Biochemist: What are we starting from?

Structural biologist: An antibody Fv and its target, an S1 RNA-binding domain-containing protein from Actinomycetes. The structures and binding outcomes are all computational estimates, with nothing measured.

Biochemist: Here is the target: MTETLLSSGDEIAVTITAVKPFGMFVETAAGVPGLVRGSGADIGDVVRVGVVEFDPAARRFSATLA

And the starting Fv, numbered sequentially along each chain: VH: QVQLVQSGAEVKKPGSSVKVSCKASGGSIRMYVISWVRQAPGQGLEWMGWIIPVLGNTNYAQKFQGRVIITADESSNTAYMELNSLKSEDTAVYYCAKLDVGLGFFGDSDDEDVEEIWGQGTMVTVSS VL: DIVLTQTPLSLPVSLGDQASISCRSSQSLLDDDGNTMLHWYLQKPGQSPKLLIYKVSNRLSGVPDRFSGSGSGTDFTLKISRVEAEDLGVYFCSQVGSDLTFTFGAGTKLELK

How does it sit?

Structural biologist: The prediction finds no reliable placement for it. It is our reference, meaning the best design so far, on which each mutant is built.

Biochemist: Take heavy G27->N in CDR-H1, with heavy I52->T and N57->S in CDR-H2. Is this mutant a poorer binder than the reference?

Structural biologist: Yes, poorer by prediction. All three new side chains are polar, but neither design docks convincingly, so contacts cannot explain the drop.

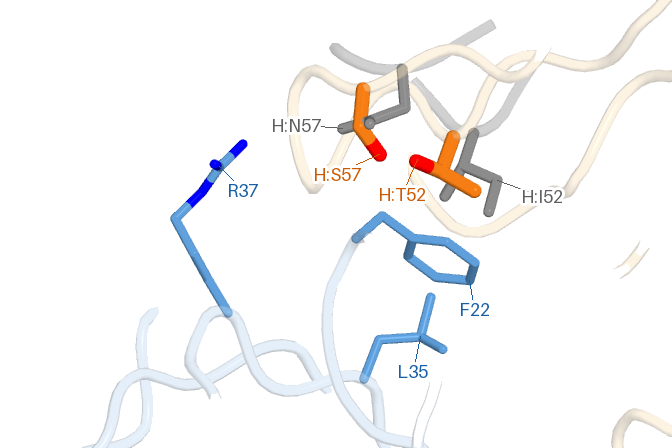
Heavy I52->T and N57->S with target F22, L35 and R37, showing old side chains in gray, new ones in orange and target residues in blue. Only one of the repeated predictions is pictured each time, with dashes for its possible hydrogen bonds; the discussion ignores those that don't recur across predictions.

Biochemist: Is binding worse or better with heavy L55->P and G56->Y, plus light G97->Y in CDR-L3?

Structural biologist: Worse, as modelled. Adding proline and removing glycines could restrict the loops, but with the placement still uncertain, that is conjecture.

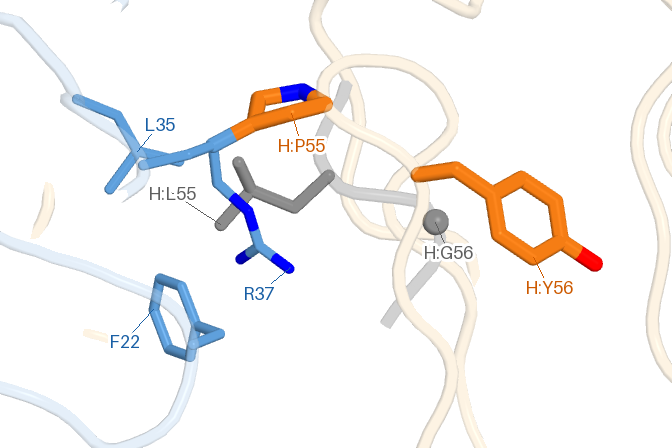
Heavy L55->P and G56->Y with target F22, L35 and R37.

Biochemist: Do heavy V54->G, L55->W and, in CDR-H3, L103->D weaken or strengthen the association?

Structural biologist: They are predicted to do neither. Despite sizeable changes in bulk and charge, no dependable pose appears, and the reference stays.

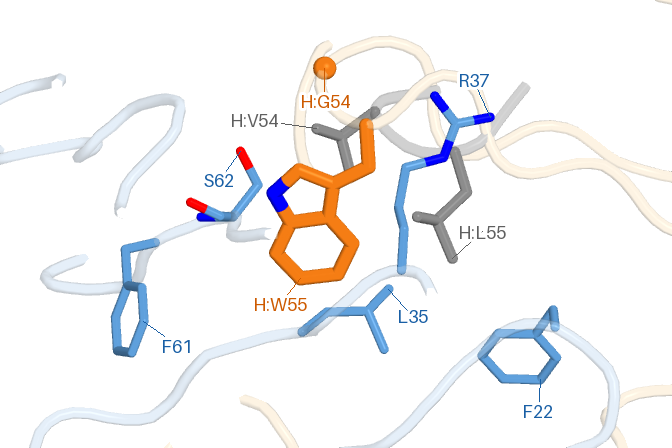
Heavy L55->W and V54->G with target F22, L35, R37, F61 and S62.

Biochemist: True or false: heavy Y32->F and F105->M with light L100->R strengthen binding.

Structural biologist: False; predicted binding gets weaker. Heavy CDR-H1 loses a hydroxyl, CDR-H3 loses a ring and light CDR-L3 gains a charge, but there are no trustworthy contacts to interpret.

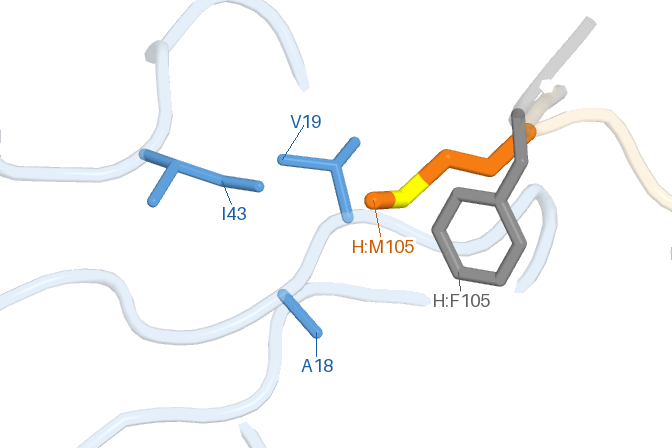
Heavy F105->M with target A18, V19 and I43, the old binder laid onto the new pose.

Biochemist: With heavy N57->K, heavy G102->F and light S98->D, is the Fv a weaker or stronger partner?

Structural biologist: Far stronger, the prediction says, and a definite pose emerges. Heavy F102 puts a ring where there was no side chain, against target F25, P33, G34, L35 and R60. Heavy K57 lies along target F22 and hydrogen-bonds to its backbone. Light D98 rests against target K20 and P21, forming a salt bridge with the lysine.

Covering a largely hydrophobic patch while pairing charges nearby plausibly fixes the orientation, though no swap can take sole credit. This becomes the reference.

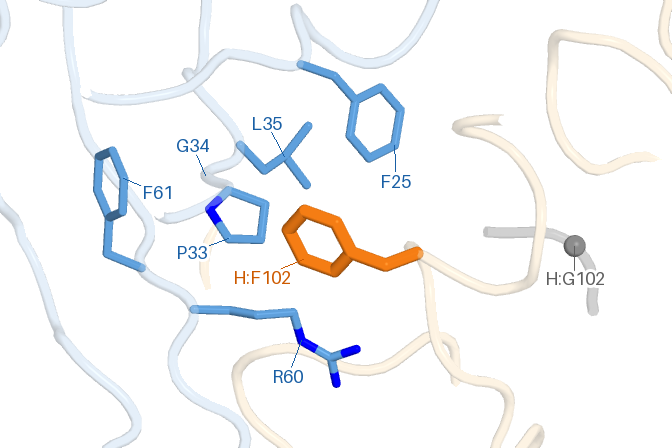
Heavy G102->F with target F25, P33, G34, L35, R60 and F61, the old binder laid onto the new pose.

Biochemist: Do heavy K57->R and D100->E make a poorer binder?

Structural biologist: Yes, a far poorer one in the prediction, and the pose dissolves. In the reference, heavy K57 holds target F22 and heavy D100 forms a salt bridge with target R60. Both swaps preserve charge but lengthen the side chain, so geometry probably matters at one or both sites.

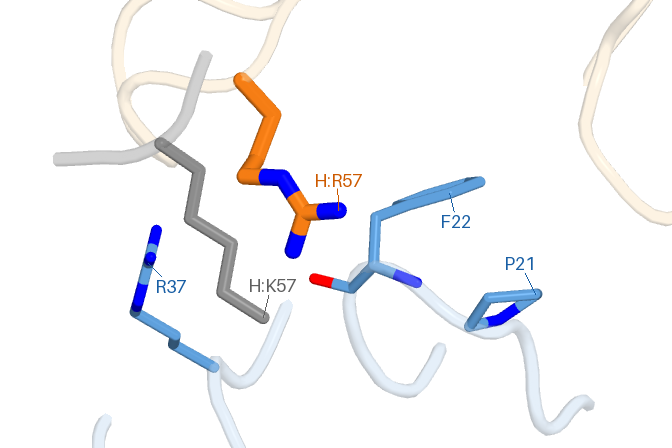
Heavy K57->R with target P21, F22 and R37.

Biochemist: Is binding worse or better with heavy R30->S, V101->L and L103->K?

Structural biologist: Better, as computed. Heavy V101 only grazed target F25 and L35, whereas the longer leucine settles against target F22 and F25. Heavy S30 trades arginine's salt bridge to target E53 for a hydrogen bond. Heavy K103 brushes target R60, where leucine had no lasting contact.

Some packing goes, between heavy M31 and target D55, heavy F106 and target F25, and light D98 and target K20. Heavy framework residue E74 also comes near the like-charged target E53. The fuller fit against the two phenylalanines may outweigh these costs. All three swaps enter the reference.

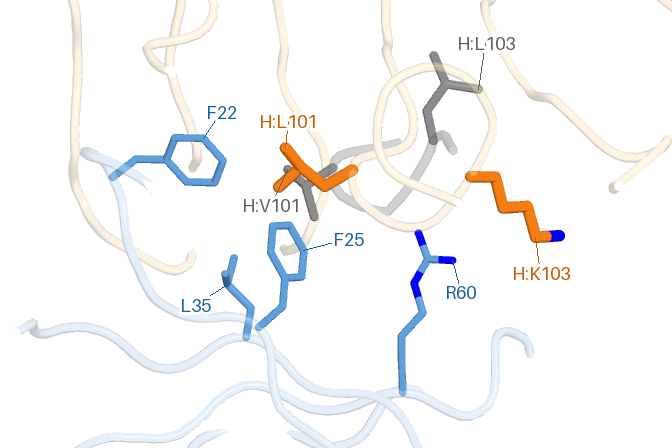
Heavy V101->L and L103->K with target F22, F25, L35 and R60.

Biochemist: Do heavy S28->T and E112->G, with light L60->A in CDR-L2, weaken or strengthen the association?

Structural biologist: Neither, by prediction. Heavy S28 skims target E53 and D55, and threonine skims only D55. The other two positions make no sustained contact before or after. The reference stands.

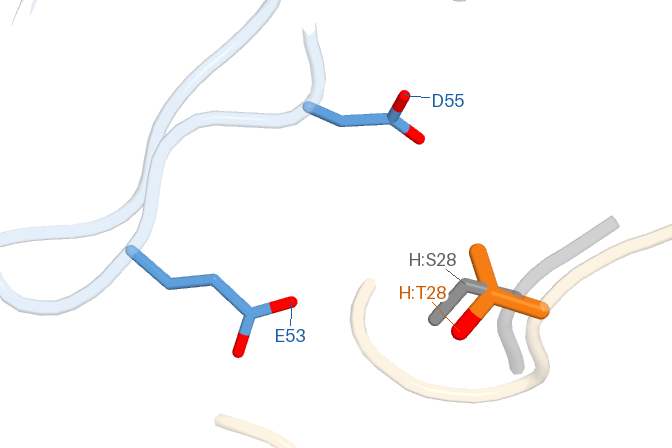
Heavy S28->T with target E53 and D55.

Biochemist: True or false: heavy Y32->E, V54->Y and D100->E strengthen binding.

Structural biologist: False; modelled binding is far weaker, with no reliable pose. Heavy Y32 had hydrogen-bonded to target R60 and heavy D100 had paired with its charge, so both partners change at once. Tyrosine may also be too bulky where heavy V54 met target S62. This is a second collapse involving D100->E, though again in company.

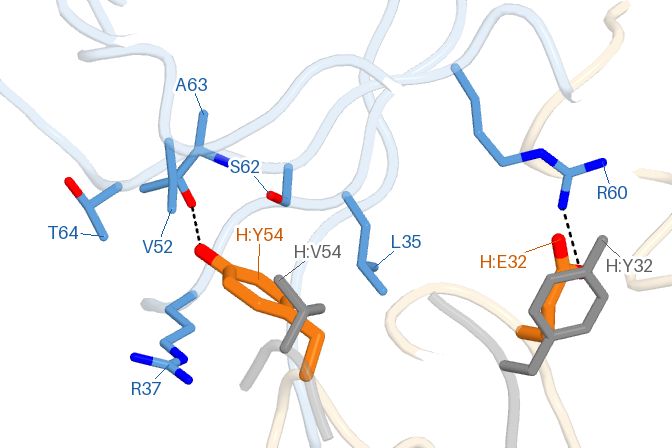
Heavy V54->Y and Y32->E with target L35, R37, V52, R60 and S62.

Biochemist: Do heavy S28->T and V114->I with light L60->Q give a weaker or stronger partner?

Structural biologist: Apparently neither, in the model. Heavy T28 again just grazes target D55, and the other two positions remain off the interface. Heavy F106 gains packing against target K20 and F22 without a clear benefit, so nothing is kept.

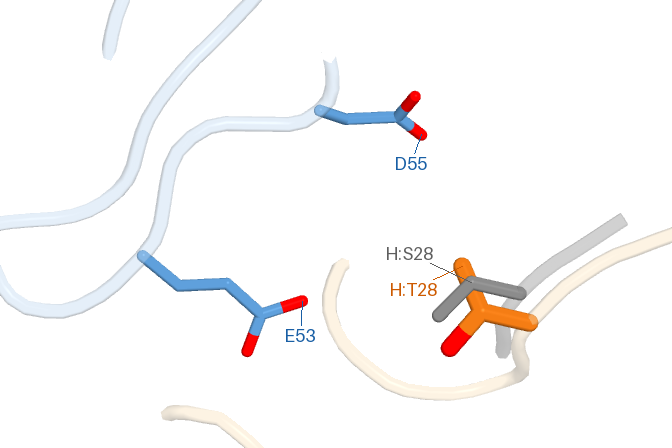
Heavy S28->T with target E53 and D55.

Biochemist: Is the mutant with heavy V33->A and V54->T a poorer binder?

Structural biologist: No, it is predicted to be a better one. Threonine is about valine's size, so heavy T54 still fits against target S62, while its hydroxyl adds hydrogen bonds to target S62 and E53. That seems to suit this polar stretch of strand.

Heavy position 33 has no steady contact either way, but heavy W50 now meets target F22, perhaps because alanine leaves room. Both swaps join the reference, their contributions unseparated.

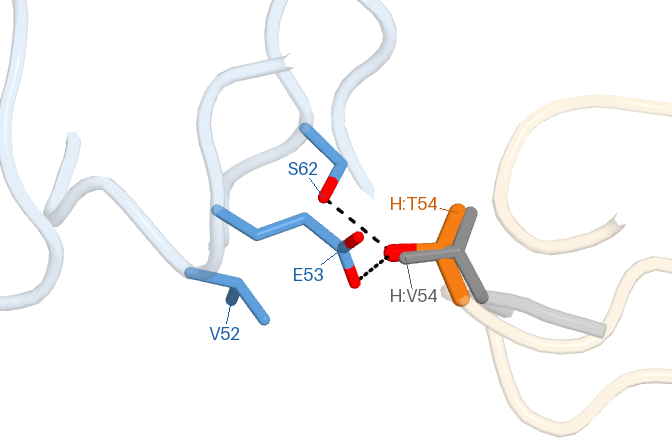
Heavy V54->T with target V52, E53 and S62.

Biochemist: Is binding worse or better with heavy L99->Y, D113->E and V114->I?

Structural biologist: Neither; the estimate is essentially unchanged. These CDR-H3 positions have no consistent contact with the target in either form. Heavy F106 regains packing with target F25, and light D98 with target K20, but the reference stays.

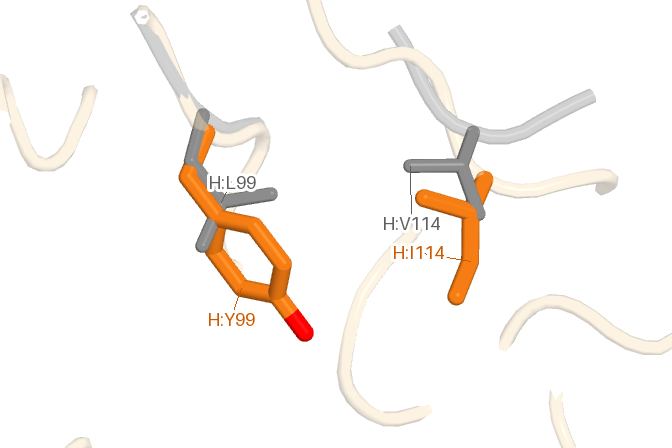
Heavy L99->Y and V114->I, with no target residue close enough to be drawn.

Biochemist: Do heavy Y32->F, L55->I and F102->H weaken or strengthen the association?

Structural biologist: They weaken it, as predicted. Heavy position 32 only brushes target R60 with either ring. Heavy I55 keeps leucine's contacts with target L35 and R37, including the backbone hydrogen bond to R37, but loses target F22. Heavy H102 loses target L35 from phenylalanine's contacts. A smaller, more polar ring may cover that patch less well, though the swaps are not separated.

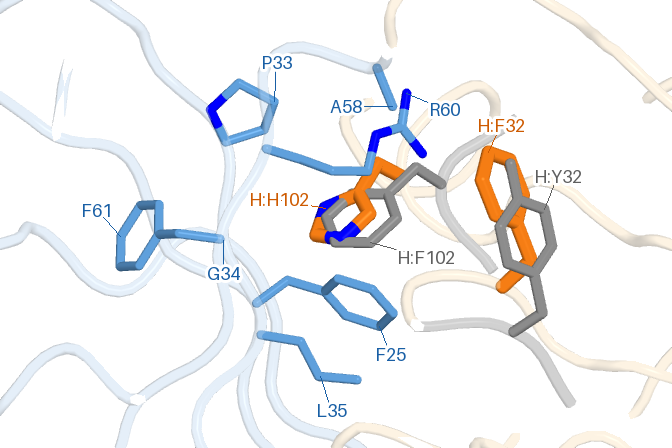
Heavy F102->H and Y32->F with target F25, P33, G34, L35 and R60.

Biochemist: True or false: heavy F102->Y and K103->Q with light L100->M strengthen binding.

Structural biologist: False; computed binding gets weaker. Heavy Y102 gains a hydrogen bond to the backbone of target F61 but gives up target F25. Heavy Q103 removes a positive charge near target R60, which ought to help, and light M100 contacts target F22 as leucine did. I suspect the lost ring packing, since both replacements for heavy F102 shed a hydrophobic neighbour.

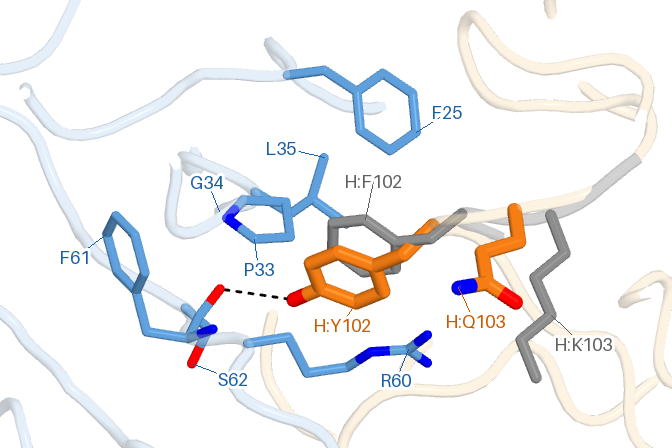
Heavy F102->Y and K103->Q with target F25, P33, G34, L35, R60 and F61.

Biochemist: With heavy M31->W, heavy T54->H and light D98->V, is it a weaker or stronger partner?

Structural biologist: Far weaker, the model suggests. Heavy W31 adds target D55 and S62 to methionine's contacts with E53, F54, R60 and F61. But heavy H54 keeps only the hydrogen bond to target S62, losing the one to E53. Light V98 forfeits the salt bridge with target K20 and hardly reaches P21.

Heavy S30 also loses its bond to target E53, heavy W50 leaves target F22, and heavy L101 leaves target F25. The larger rings may push the surfaces out of register while a charge anchor disappears.

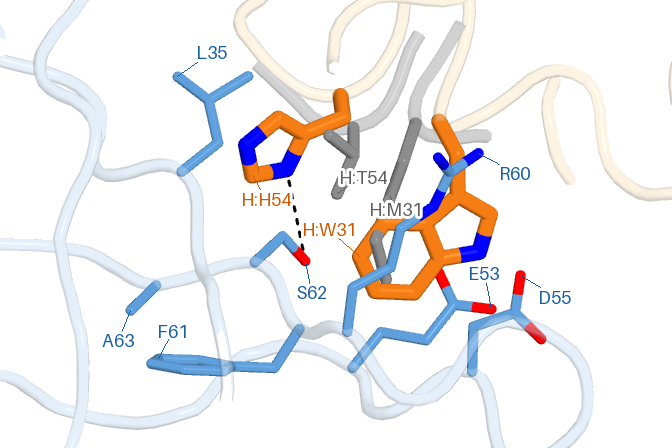
Heavy M31->W and T54->H with target E53, D55, R60, F61 and S62.

Biochemist: Do heavy L55->V, D100->F and F106->M make a poorer binder?

Structural biologist: Yes, far poorer by prediction, with no credible placement left. Heavy L55 had touched target F22, L35 and R37, and heavy F106 had rested on target K20. Phenylalanine cannot replace the salt bridge from heavy D100 to target R60. That is a likely cause, but all three swaps alter contact residues.

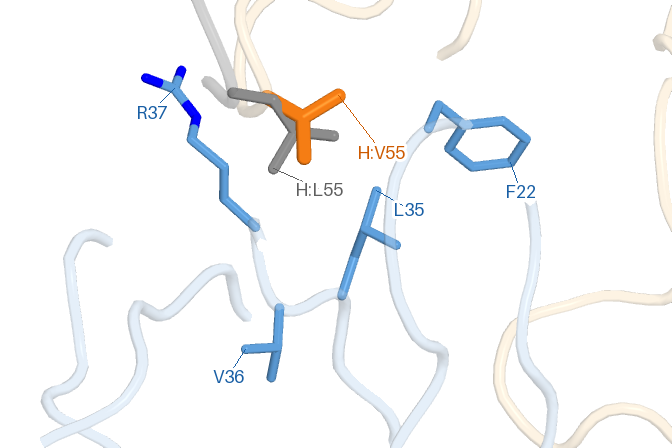
Heavy L55->V with target F22, L35, V36 and R37.

Biochemist: Is binding worse or better with heavy S30->A, L55->I and L101->M?

Structural biologist: Neither; it is predicted to be about the same. Heavy A30 cannot form serine's hydrogen bond to target E53. Heavy I55 and M101 both lose target F22, although I55 retains target L35 and R37, and M101 retains target F25. These lost contacts seem dispensable here, which suggests L55->I was not the main problem when it accompanied F102->H. The reference is unchanged.

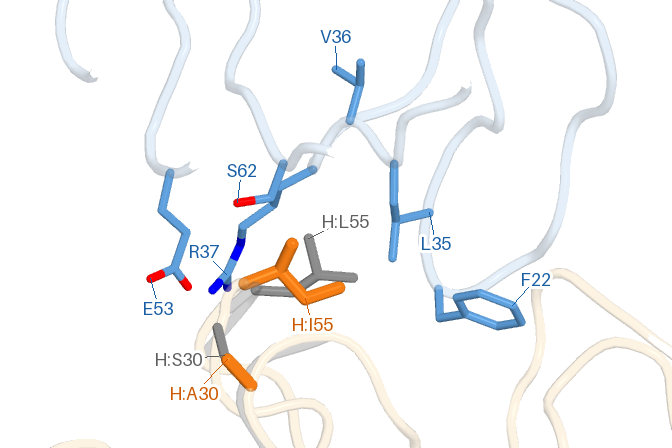
Heavy L55->I and S30->A with target F22, L35, R37 and E53.

Biochemist: Which design is best overall?

Structural biologist: The one carrying heavy R30->S, V33->A, V54->T, N57->K, V101->L, G102->F and L103->K, plus light S98->D. It has a confident modelled interface and is predicted to bind far better than the start.

Its sequence is: VH: QVQLVQSGAEVKKPGSSVKVSCKASGGSISMYAISWVRQAPGQGLEWMGWIIPTLGKTNYAQKFQGRVIITADESSNTAYMELNSLKSEDTAVYYCAKLDLFKGFFGDSDDEDVEEIWGQGTMVTVSS VL: DIVLTQTPLSLPVSLGDQASISCRSSQSLLDDDGNTMLHWYLQKPGQSPKLLIYKVSNRLSGVPDRFSGSGSGTDFTLKISRVEAEDLGVYFCSQVGDDLTFTFGAGTKLELK

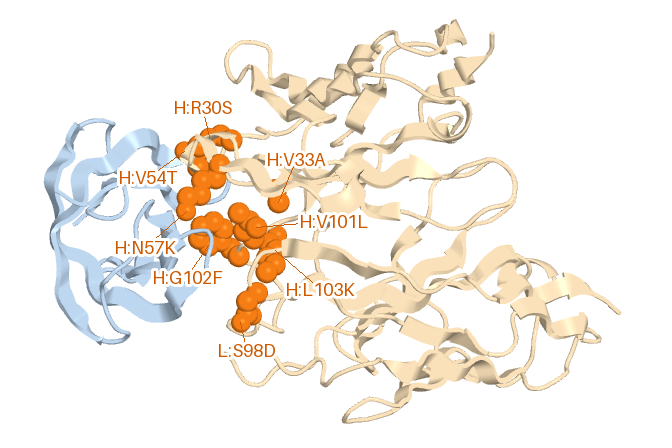
The whole final complex, with the target pale blue, the binder pale orange and side chains that differ from the start as orange spheres.

Biochemist: So what does this target want from a binder?

Structural biologist: The predictions favor hydrophobic cover with well-placed polar partners around it. Phenylalanine at heavy 102 covers target F25, P33, G34 and L35, with leucine or methionine beside it at heavy 101. Heavy W50, I52, L55, K57 and L101 and light L100 surround target F22, and K57 also bonds to its backbone. Leucine or isoleucine at heavy 55 meets target L35 and R37, while heavy M31 lies against target E53, F54, R60 and F61.

For the polar partners, they favor aspartate at heavy 100 for target R60, aspartates at light 33 and 98 for target K20, and a compact hydroxyl side chain at heavy 54 for target E53 and S62. Heavy 28, 99 and 112 to 114, and light 60, appear tolerant of the swaps tried.

Since every swap came in a group, the cautions are inferences. The predictions argue against replacing heavy D100, even with glutamate, putting polar rings at heavy 102, crowding heavy 31 and 54 with bulky rings, or removing the charge at light 98.